Side-chain swaps in an antibody Fv against Sorangium cellulosum acylphosphatase

On acylphosphatase from Sorangium cellulosum, this antibody Fv covers a patch of beta strands and the loops beside them. The surface mixes aromatic side chains with charged groups and backbone atoms available for hydrogen bonding. All structures and binding effects described here are computed, with no experimental measurement behind them.

Target sequence: MGLKQVQLFVRGRVQGVFFRASTQREAKRLGLTGWVKNRSDGSVEVLAEGEEDELKELIAWANRGPSAARVERVDVRWRGFSGDFFDFRITD

Starting Fv sequence: VH: QVQLVQSGAEVKKPGASVKVSCKASGYDFTKGIIHWVRQAPGQGLEWMGYINVKFNVQKYAQNFQDRVTMTRDTSISTAYMELSRLRSDDTAVYYCARGSADSPIPSGLAYWGQGTTVTVSS VL: DIVMSQSPSSLSASVGDRVTITCKSSQSILYESFDENRLAWYQQKPGKSPKLLIYWADSLESGVPDRFSGSGSGTDFTLTISSLQPEDFATYYCQQYANGNTFGQGTKLEIK

Backbone model:
């Protein structure tokens, strides 16, 4: 248990379906910090930090996504906590 | 407007400790990271570390790891930097600083305190 | 640790001159997720706190005159003052914020 960072690449029909706004809402509810953005390859990228259990909840949510999304895969990269973020923001 | 106001000048003897305060206003203090940077006379800027106020987590520069403690008191929107076992070469101006409130990701240090002169002499 | 090297250590120039100051990092400071370099430039006048000029290597901070510009990528970065003014006498620092934080040693700009 402890503070961690996770980077997610969410693949599928995930842009233009309120994925970023829903991610921000979920991350804030979980007390997580970081950001979410659309990538040019059609995926959604998330960087999140906070308590590991809350990060696992975010990952589980991202595998479902908002109702309009079709999530095919979530690639997960765990990292050490950086401490560089104080809020959770949409970046574009 | 974001402001960082630091405590006044200090004169210390070698072996003592100093604790510099940095009072923040104009933003939600828990939504910020406070950096500490020092500058010895005639020298460049030296990053000492930061505190993530939300998580109360610190990252220290290697040179200071065993002598510096960074804390905060959210009830008075104030960050602190304490440097122990002072030496004469710790004589410097000590600054607190933070990034832009509007940036979603780390950026440059947009807001600086006025600096606190700490003089260490026998 | 990422070492930041500035050059020159000092320079003199006349009002109206174009001035360049360079900064080199010991390793890449690119933030791949944003294709942005985690580099800032600061101006510091004697007795004053540093002032942020440029962040993300080439983004101008609000309120900074547009004669200041930043460029570069990866490990090689430049601050340019396109038409030097008398108030630009100062020391300039680069800073990386990619892995830890480090400042360059500074460049003192003197106006002839």
């Amino acid at each position: 248990m402890g503070l961690k960072q996770v980077q997610l690449f969410v693949r599928g029909r995930v842009q233009g379906v309120f994925f970023r706004a829903s991610t921000q809402r979920e991350a804030k509810r979980l007390g997580l910090t970081g950001w979410v953005k659309n990538r040019s390859d059609g995926s959604v990228e998330v960087l999140a930090e906070g308590e590991e259990d809350e990060l696992k909840e975010l990952i589980a949510w991202a595998n479902r996504g908002p109702s309009a999304a079709r999530v095919e895969r979530v690639d997960v990269r765990w990292r050490g906590f950086s401490g560089d973020f104080f809020d959770f923001r949409i970046t574009d | 407007q974001v402001q960082l106001v630091q405590s006044g000048a200090e004169v210390k003897k070698p072996g003592a400790s100093v604790k510099v305060s940095c009072k923040a206003s104009g933003y939600d203090f828990t939504k910020g990271i406070i950096h500490w940077v020092r500058q010895a006379p005639g020298q460049g800027l030296e990053w000492m570390g930061y505190i993530n106020v939300k998580f109360n987590v610190q990252k220290y520069a290697q040179n200071f790891q065993d002598r510096v403690t960074m804390t905060r008191d959210t009830s008075i929107s104030t960050a602190y930097m304490e440097l122990s076992r002072l030496r004469s070469d710790d004589t410097a101006v000590y600054y607190c600083a933070r990034g832009s409130a509007d940036s979603p990701i780390p950026s440059g240090l947009a807001y600086w305190g006025q600096g606190t002169t700490v003089t260490v002499s026998s | 640790d990422i070492v930041m090297s500035q050059s020159p250590s000092s320079l003199s120039a006349s009002v109206g001159d174009r001035v360049t100051i360079t900064c080199k990092s010991s390793q890449s400071i690119l933030y791949e997720s944003f294709d942005e370099n985690r580099l800032a430039w600061y101006q510091q006048k004697p007795g004053k706190s540093p002032k942020l000029l440029i962040y993300w290597a080439d983004s101008l901070e609000s309120g900074v005159p547009d004669r200041f510009s930043g460029s570069g990528s990866g490990t090689d970065f430049t601050l340019t003052i396109s038409s030097l003014q008398p108030e630009d006498f100062a020391t300039y620092y680069c800073q990386q914020y990619a892995n830890g934080n480090t400042f360059g040693q500074g460049t003192k700009l003197e106006i002839k």

Binder residues carry H: for the heavy chain or L: for the light chain, and target residues have no prefix. Numbering is sequential along each chain and follows no antibody scheme.

At the start, the first two heavy-chain loops cover the target loop from Phe81 to Asp87, and the third reaches Arg89 and Thr91. The first light-chain loop lies over the strands around Trp35. Each variant is compared with the parent sequence, meaning the best design so far, and its swaps are kept only if it ranks higher.

The first variant changes H:Lys31 to Tyr, and in the prediction it looks like a wash. The lysine, in the first heavy-chain loop, rests against Phe86 and Asp87, and the tyrosine does the same. The ring finds no new partner, and the parent sequence keeps lysine.

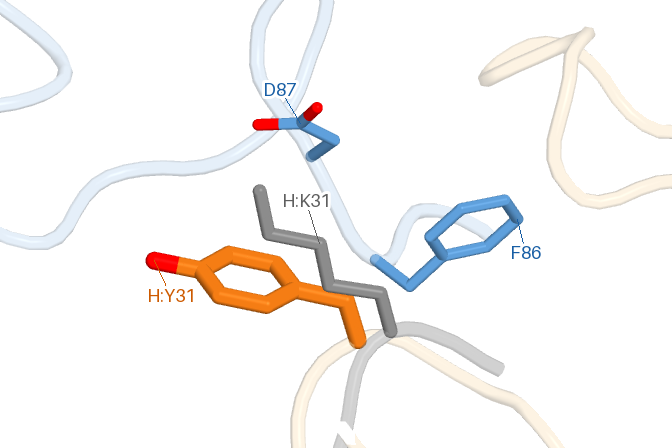
H:Lys31 to Tyr beside Phe86 and Asp87, with the old side chain in gray, the new one in orange and target residues in blue. Each close-up shows one of several predicted models, with close polar atoms joined by dashes; the text follows the consensus of the predictions, so the two can differ.

With L:Ser33 to Glu, computed affinity declines relative to the parent sequence. The serine lies against Trp35, bonds through its backbone to Lys37 and forms a hydrogen bond with Glu45. Glutamate keeps the first two contacts but places a negative charge close to Glu45. Trading a hydrogen bond for repulsion is the likely cost.

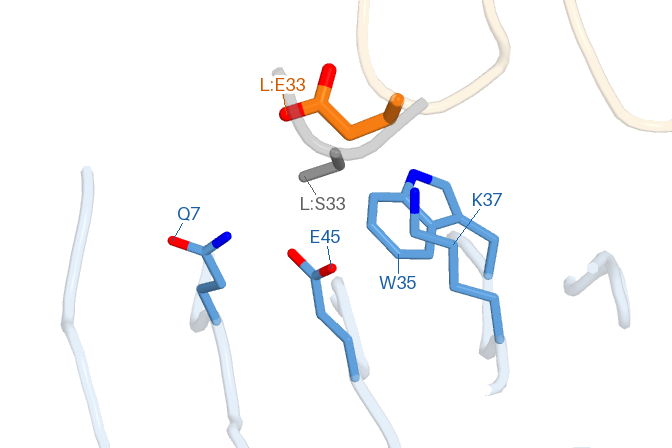
L:Ser33 to Glu, with Gln7, Trp35, Lys37 and Glu45 of the target.

Following H:Thr30 to Ser and L:Phe34 to Ile, the complex is predicted to be less stable. The phenylalanine spans Trp35, Lys37 and Thr91, whereas the smaller isoleucine misses Lys37. Serine gives up the threonine's glancing contact with Phe86, and losses elsewhere include the backbone hydrogen bond from H:Ala101 to Arg89. Removing the ring is a plausible cause, but the two swaps cannot be separated.

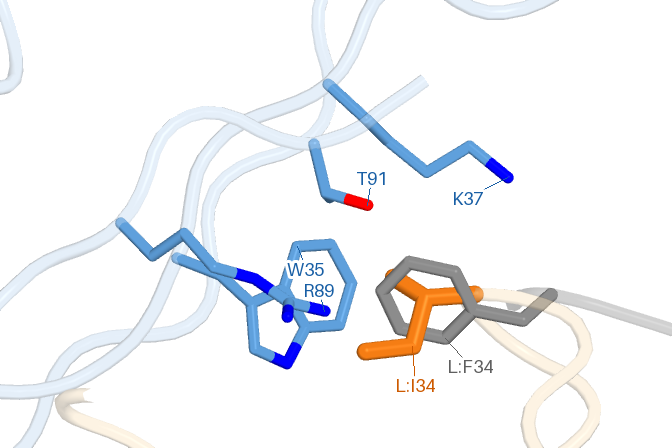
L:Phe34 to Ile, with Trp35, Lys37, Arg89 and Thr91 of the target.

The result for H:Phe55 to Asn is far poorer predicted binding. This phenylalanine, in the second heavy-chain loop, nestles among Leu3, Thr33, Gly50 and Phe81. A small polar amide is probably a poor substitute in such a largely nonpolar site, although the variant cannot be placed reliably on the target and its contacts are unknown.

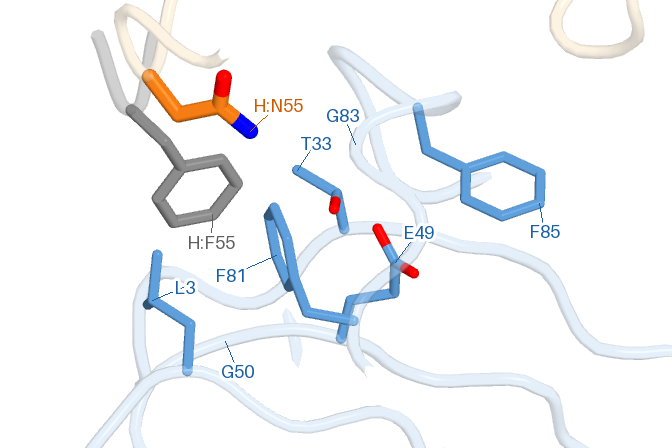
H:Phe55 to Asn, with Leu3, Thr33, Glu49, Gly50, Phe81, Gly83 and Phe85 of the target.

For H:Asp102 to Glu, the computed verdict is that binding holds steady. The aspartate, in the third heavy-chain loop, only grazes Arg89, while the glutamate forms a backbone hydrogen bond to it. That bond brings no evident advantage, and aspartate stays.

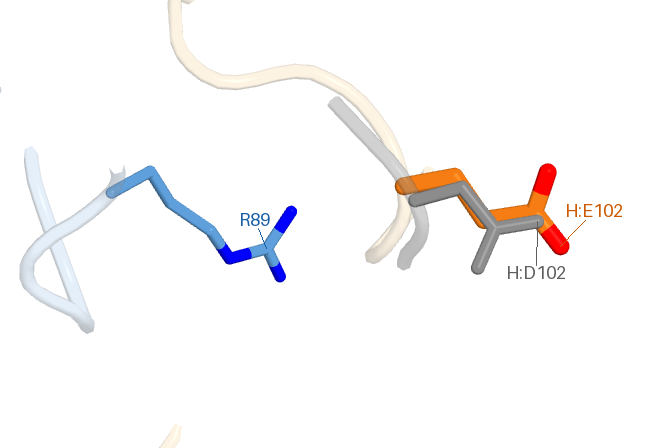
H:Asp102 to Glu, with Arg89 of the target.

The variant pairing H:Thr30 to Ile with H:Pro104 to Asp looks like a large step backward in the prediction. In the parent sequence, the threonine brushes Phe86 and the proline sits against Arg89 and Thr91. An aspartate near an arginine might seem attractive, but it removes a ring that provides packing and may shape the loop. No dependable model of the complex emerges, so neither swap can be singled out.

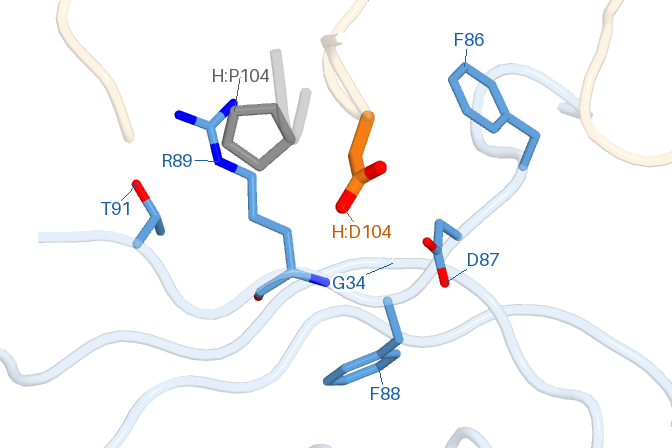
H:Pro104 to Asp, with Gly34, Phe86, Asp87, Phe88, Arg89 and Thr91 of the target.

With H:Ile33 to Phe and L:Phe34 to Asn, modelled affinity falls far below that of the parent sequence. The isoleucine fits against Asp84, Phe85 and Phe86, where a bulkier ring may crowd the target loop. Asparagine, meanwhile, removes the aromatic surface that covers Trp35, Lys37 and Thr91. Either could be responsible, and the variant's position on the target is too uncertain to say more.

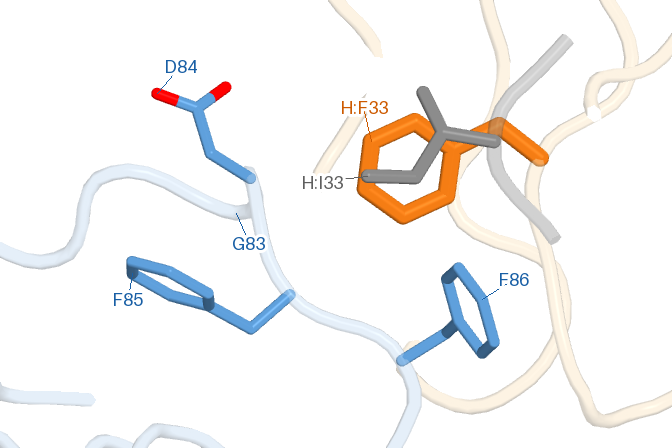
H:Ile33 to Phe, with Gly83, Asp84, Phe85 and Phe86 of the target.

Following L:Ser33 to Ala, the modelled complex is less stable. Alanine retains the Trp35 contact and the backbone bond to Lys37, but it has no hydroxyl to offer Glu45. The hydrogen bonds from L:Tyr31 to Trp35 and from H:Ala101 to Arg89 also disappear. Since both a neutral and an acidic replacement do worse, the serine hydroxyl itself appears to matter.

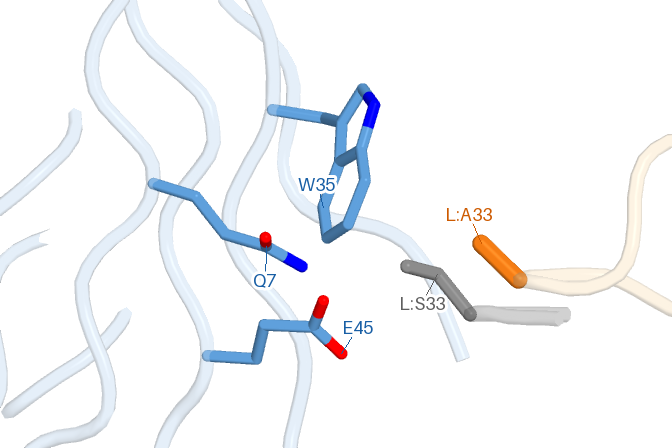
L:Ser33 to Ala, with Gln7, Trp35 and Glu45 of the target.

Taken together, H:Lys31 to Asn and H:Ala101 to Pro leave predicted binding essentially unaffected. The shorter asparagine only skims Phe86 and Asp87, against which lysine packs. Proline preserves the alanine's backbone bond to Arg89, and neighboring H:Asp102 gains one. A loss may be offsetting a gain, or both swaps may be neutral. The pair is not kept.

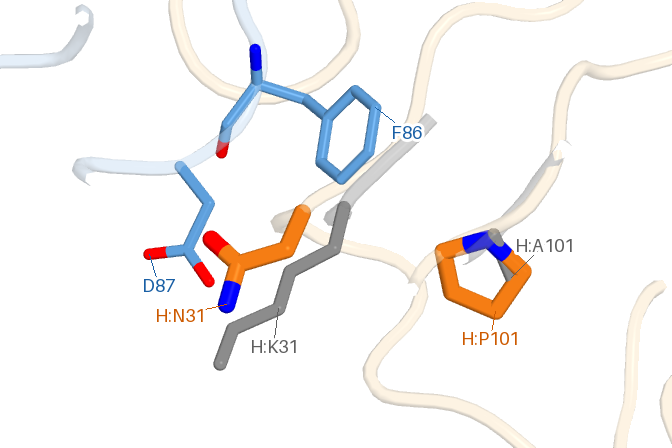
H:Ala101 to Pro and H:Lys31 to Asn, with Phe86 and Asp87 of the target.

For H:Ala101 to Glu, the verdict is little change in predicted binding. The backbone bond to Arg89 persists and H:Asp102 adds its own, but the new carboxylate forms no salt bridge with the arginine. H:Lys31 also leaves Phe86 and sits near the like charge of Lys28. The parent sequence is unchanged.

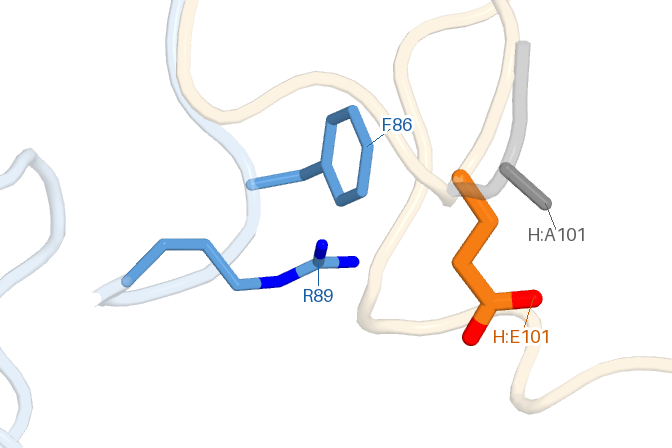
H:Ala101 to Glu, with Phe86 and Arg89 of the target.

Combining H:Gly32 to Trp with L:Tyr31 to Trp looks, by computation, like a major setback. The glycine makes only marginal contact with Phe86, and the tyrosine is hydrogen bonded to Trp35. One swap puts the largest side chain where there may be no room, and the other removes a bonding hydroxyl. These remain possible explanations only, because the variant yields no trustworthy bound structure.

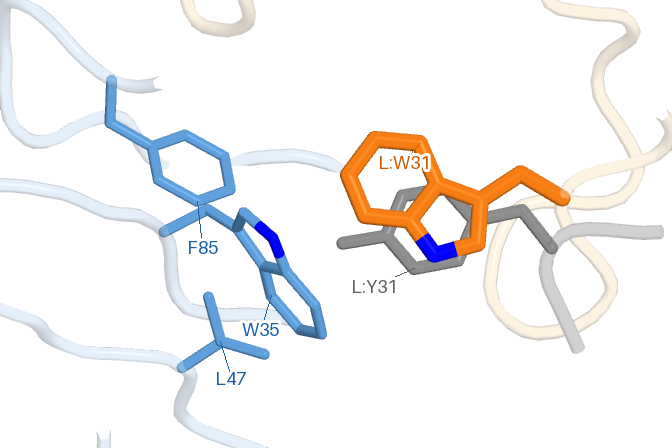
L:Tyr31 to Trp, with Trp35, Leu47 and Phe85 of the target.

With L:Phe34 to Tyr, computed affinity drops steeply relative to the parent sequence. The ring still touches Trp35, Lys37 and Thr91, but two neighbors lose hydrogen bonds: L:Tyr31 to Trp35 and L:Ser33 to Glu45. Accommodating the added hydroxyl may shift the light-chain loop. A conservative swap can thus keep its own contacts while disturbing those around it.

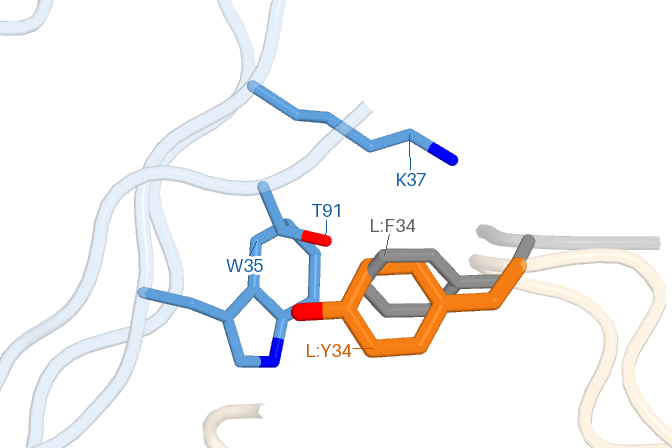
L:Phe34 to Tyr, with Trp35, Lys37 and Thr91 of the target.

Following H:Ala101 to Pro alone, the complex is predicted to be more stable, and this variant becomes the parent sequence. The backbone bond to Arg89 remains, H:Asp102 gains another, and H:Lys31 leaves Phe86 and approaches Lys28. Glutamate at this position produces the same changes without benefit, so contacts do not explain the gain. Proline may instead stiffen the loop in its bound shape. The earlier neutral pairing now suggests that H:Lys31 to Asn cancels this advantage.

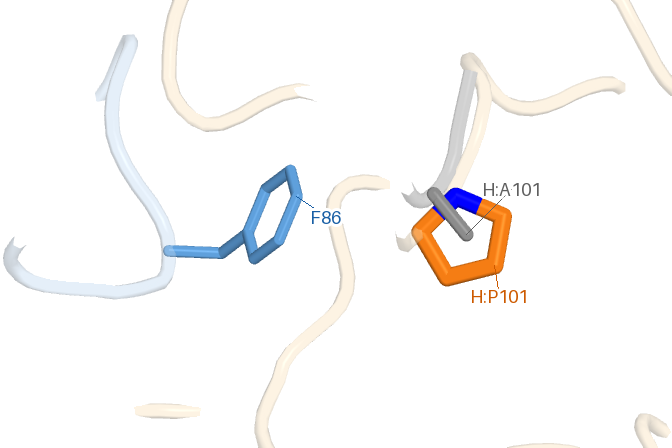
H:Ala101 to Pro, with Phe86 of the target.

The result for H:Lys54 to Tyr is improved predicted binding. The lysine, in the second heavy-chain loop, touches Gly31 and Thr33. Tyrosine keeps both contacts, reaches Phe86 and forms a hydrogen bond with the backbone of Gly31. Nearby, H:Lys31 regains Phe86 and H:Tyr50 adds a bond to the backbone of Gly83. A ring with a polar tip seems well suited to a site offering both aromatic surface and exposed backbone, and the swap joins the parent sequence.

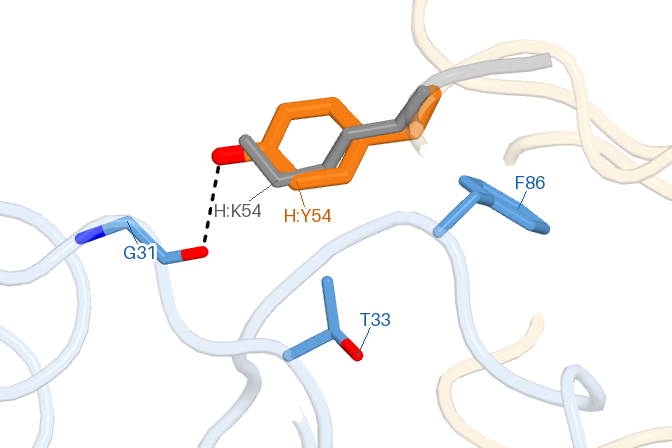
H:Lys54 to Tyr, with Gly31, Thr33 and Phe86 of the target.

For H:Asn52 to Gln together with H:Phe55 to Tyr, the computed verdict is much worse binding. Asparagine bonds to the backbone of both Gly83 and Phe85, whereas the longer glutamine loses the Gly83 bond. Tyrosine retains the phenylalanine's packing and adds hydrogen bonds to Thr33 and the backbone of Glu49. Elsewhere, H:Lys31 loses its packing and salt bridge with Asp87. The new bonds apparently fail to make up for a disturbed fit, though the share of each swap is unknown.

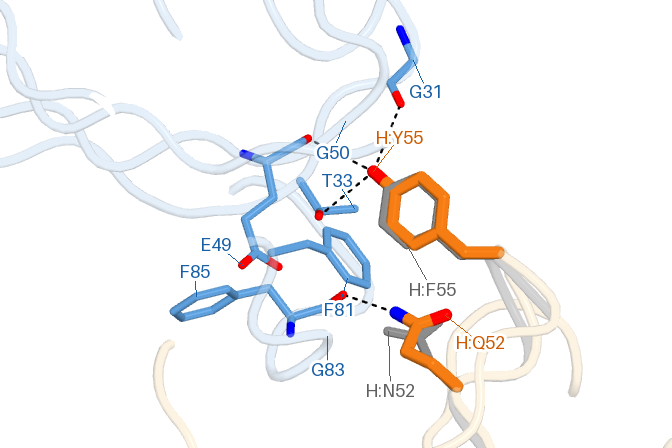
H:Phe55 to Tyr and H:Asn52 to Gln, with Gly31, Thr33, Glu49, Gly50, Phe81, Gly83 and Phe85 of the target.

With H:Val57 to Phe and L:Arg38 to Phe, modelled affinity improves over the parent sequence. Valine touches only Phe81, while the larger ring extends to Gly83 as well. H:Lys59 gains a hydrogen bond to the backbone of Ser82, although H:Ile105 loses contact with Trp35. Neither L:Arg38 nor its replacement contacts the target consistently. Broader coverage of the target loop is a plausible reason, but an indirect light-chain effect cannot be excluded. Both swaps are kept.

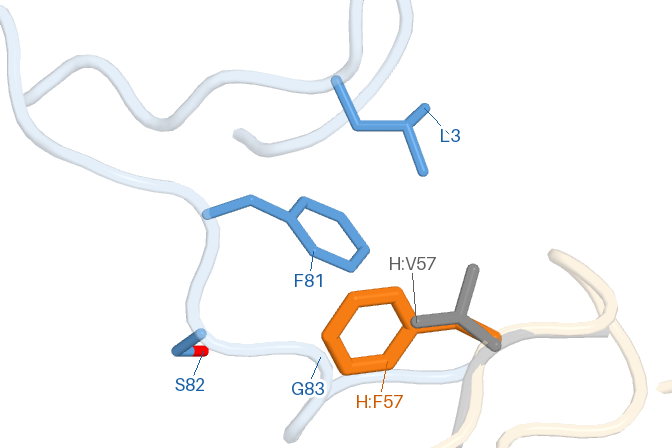
H:Val57 to Phe, with Leu3, Phe81, Ser82 and Gly83 of the target.

This last variant is the best of the series, carrying H:Lys54 to Tyr, H:Val57 to Phe, H:Ala101 to Pro and L:Arg38 to Phe. Its predicted binding ranks far above that of the starting Fv, and its interface is modelled with confidence.

Final Fv sequence: VH: QVQLVQSGAEVKKPGASVKVSCKASGYDFTKGIIHWVRQAPGQGLEWMGYINVYFNFQKYAQNFQDRVTMTRDTSISTAYMELSRLRSDDTAVYYCARGSPDSPIPSGLAYWGQGTTVTVSS VL: DIVMSQSPSSLSASVGDRVTITCKSSQSILYESFDENFLAWYQQKPGKSPKLLIYWADSLESGVPDRFSGSGSGTDFTLTISSLQPEDFATYYCQQYANGNTFGQGTKLEIK

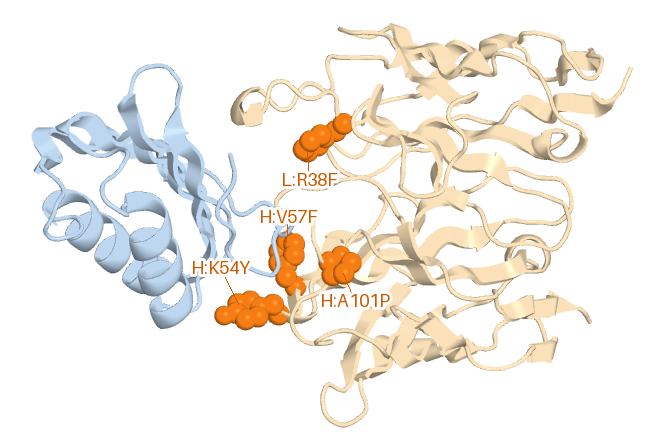
The whole final complex, with the target in pale blue, the binder in pale orange and the side chains that differ from the start as orange spheres.

Against this target, the predictions favor an aromatic second heavy-chain loop: H:Tyr54 against Gly31, Thr33 and Phe86, H:Phe55 in the site lined by Leu3 and Phe81, and H:Phe57 over Phe81 and Gly83, the last tested only alongside L:Phe38. Beside these rings, H:Tyr50, H:Asn52 and H:Lys59 supply hydrogen bonds to the target backbone, and H:Ile33 supplies compact nonpolar packing. Near Arg89, the favored third loop has prolines at H:101 and H:104 and bonds through its backbone. Around Trp35, the preferred set is L:Tyr31 for its hydrogen bond, L:Ser33 for a small hydroxyl facing Glu45, and L:Phe34 for a plain aromatic ring.

The predictions argue against placing an acid beside Glu45, removing the L:Ser33 hydroxyl, adding a hydroxyl to L:Phe34 or making H:Phe55 small and polar. Paired swaps also cast doubt, less directly, on extra bulk at H:32, H:33, H:52 and L:31, on tyrosine at H:55 and on aspartate at H:104. Glutamate at H:101 or H:102 and tyrosine at H:31 offer no expected gain. Throughout, an added hydrogen bond is best judged together with what happens to the contacts around it.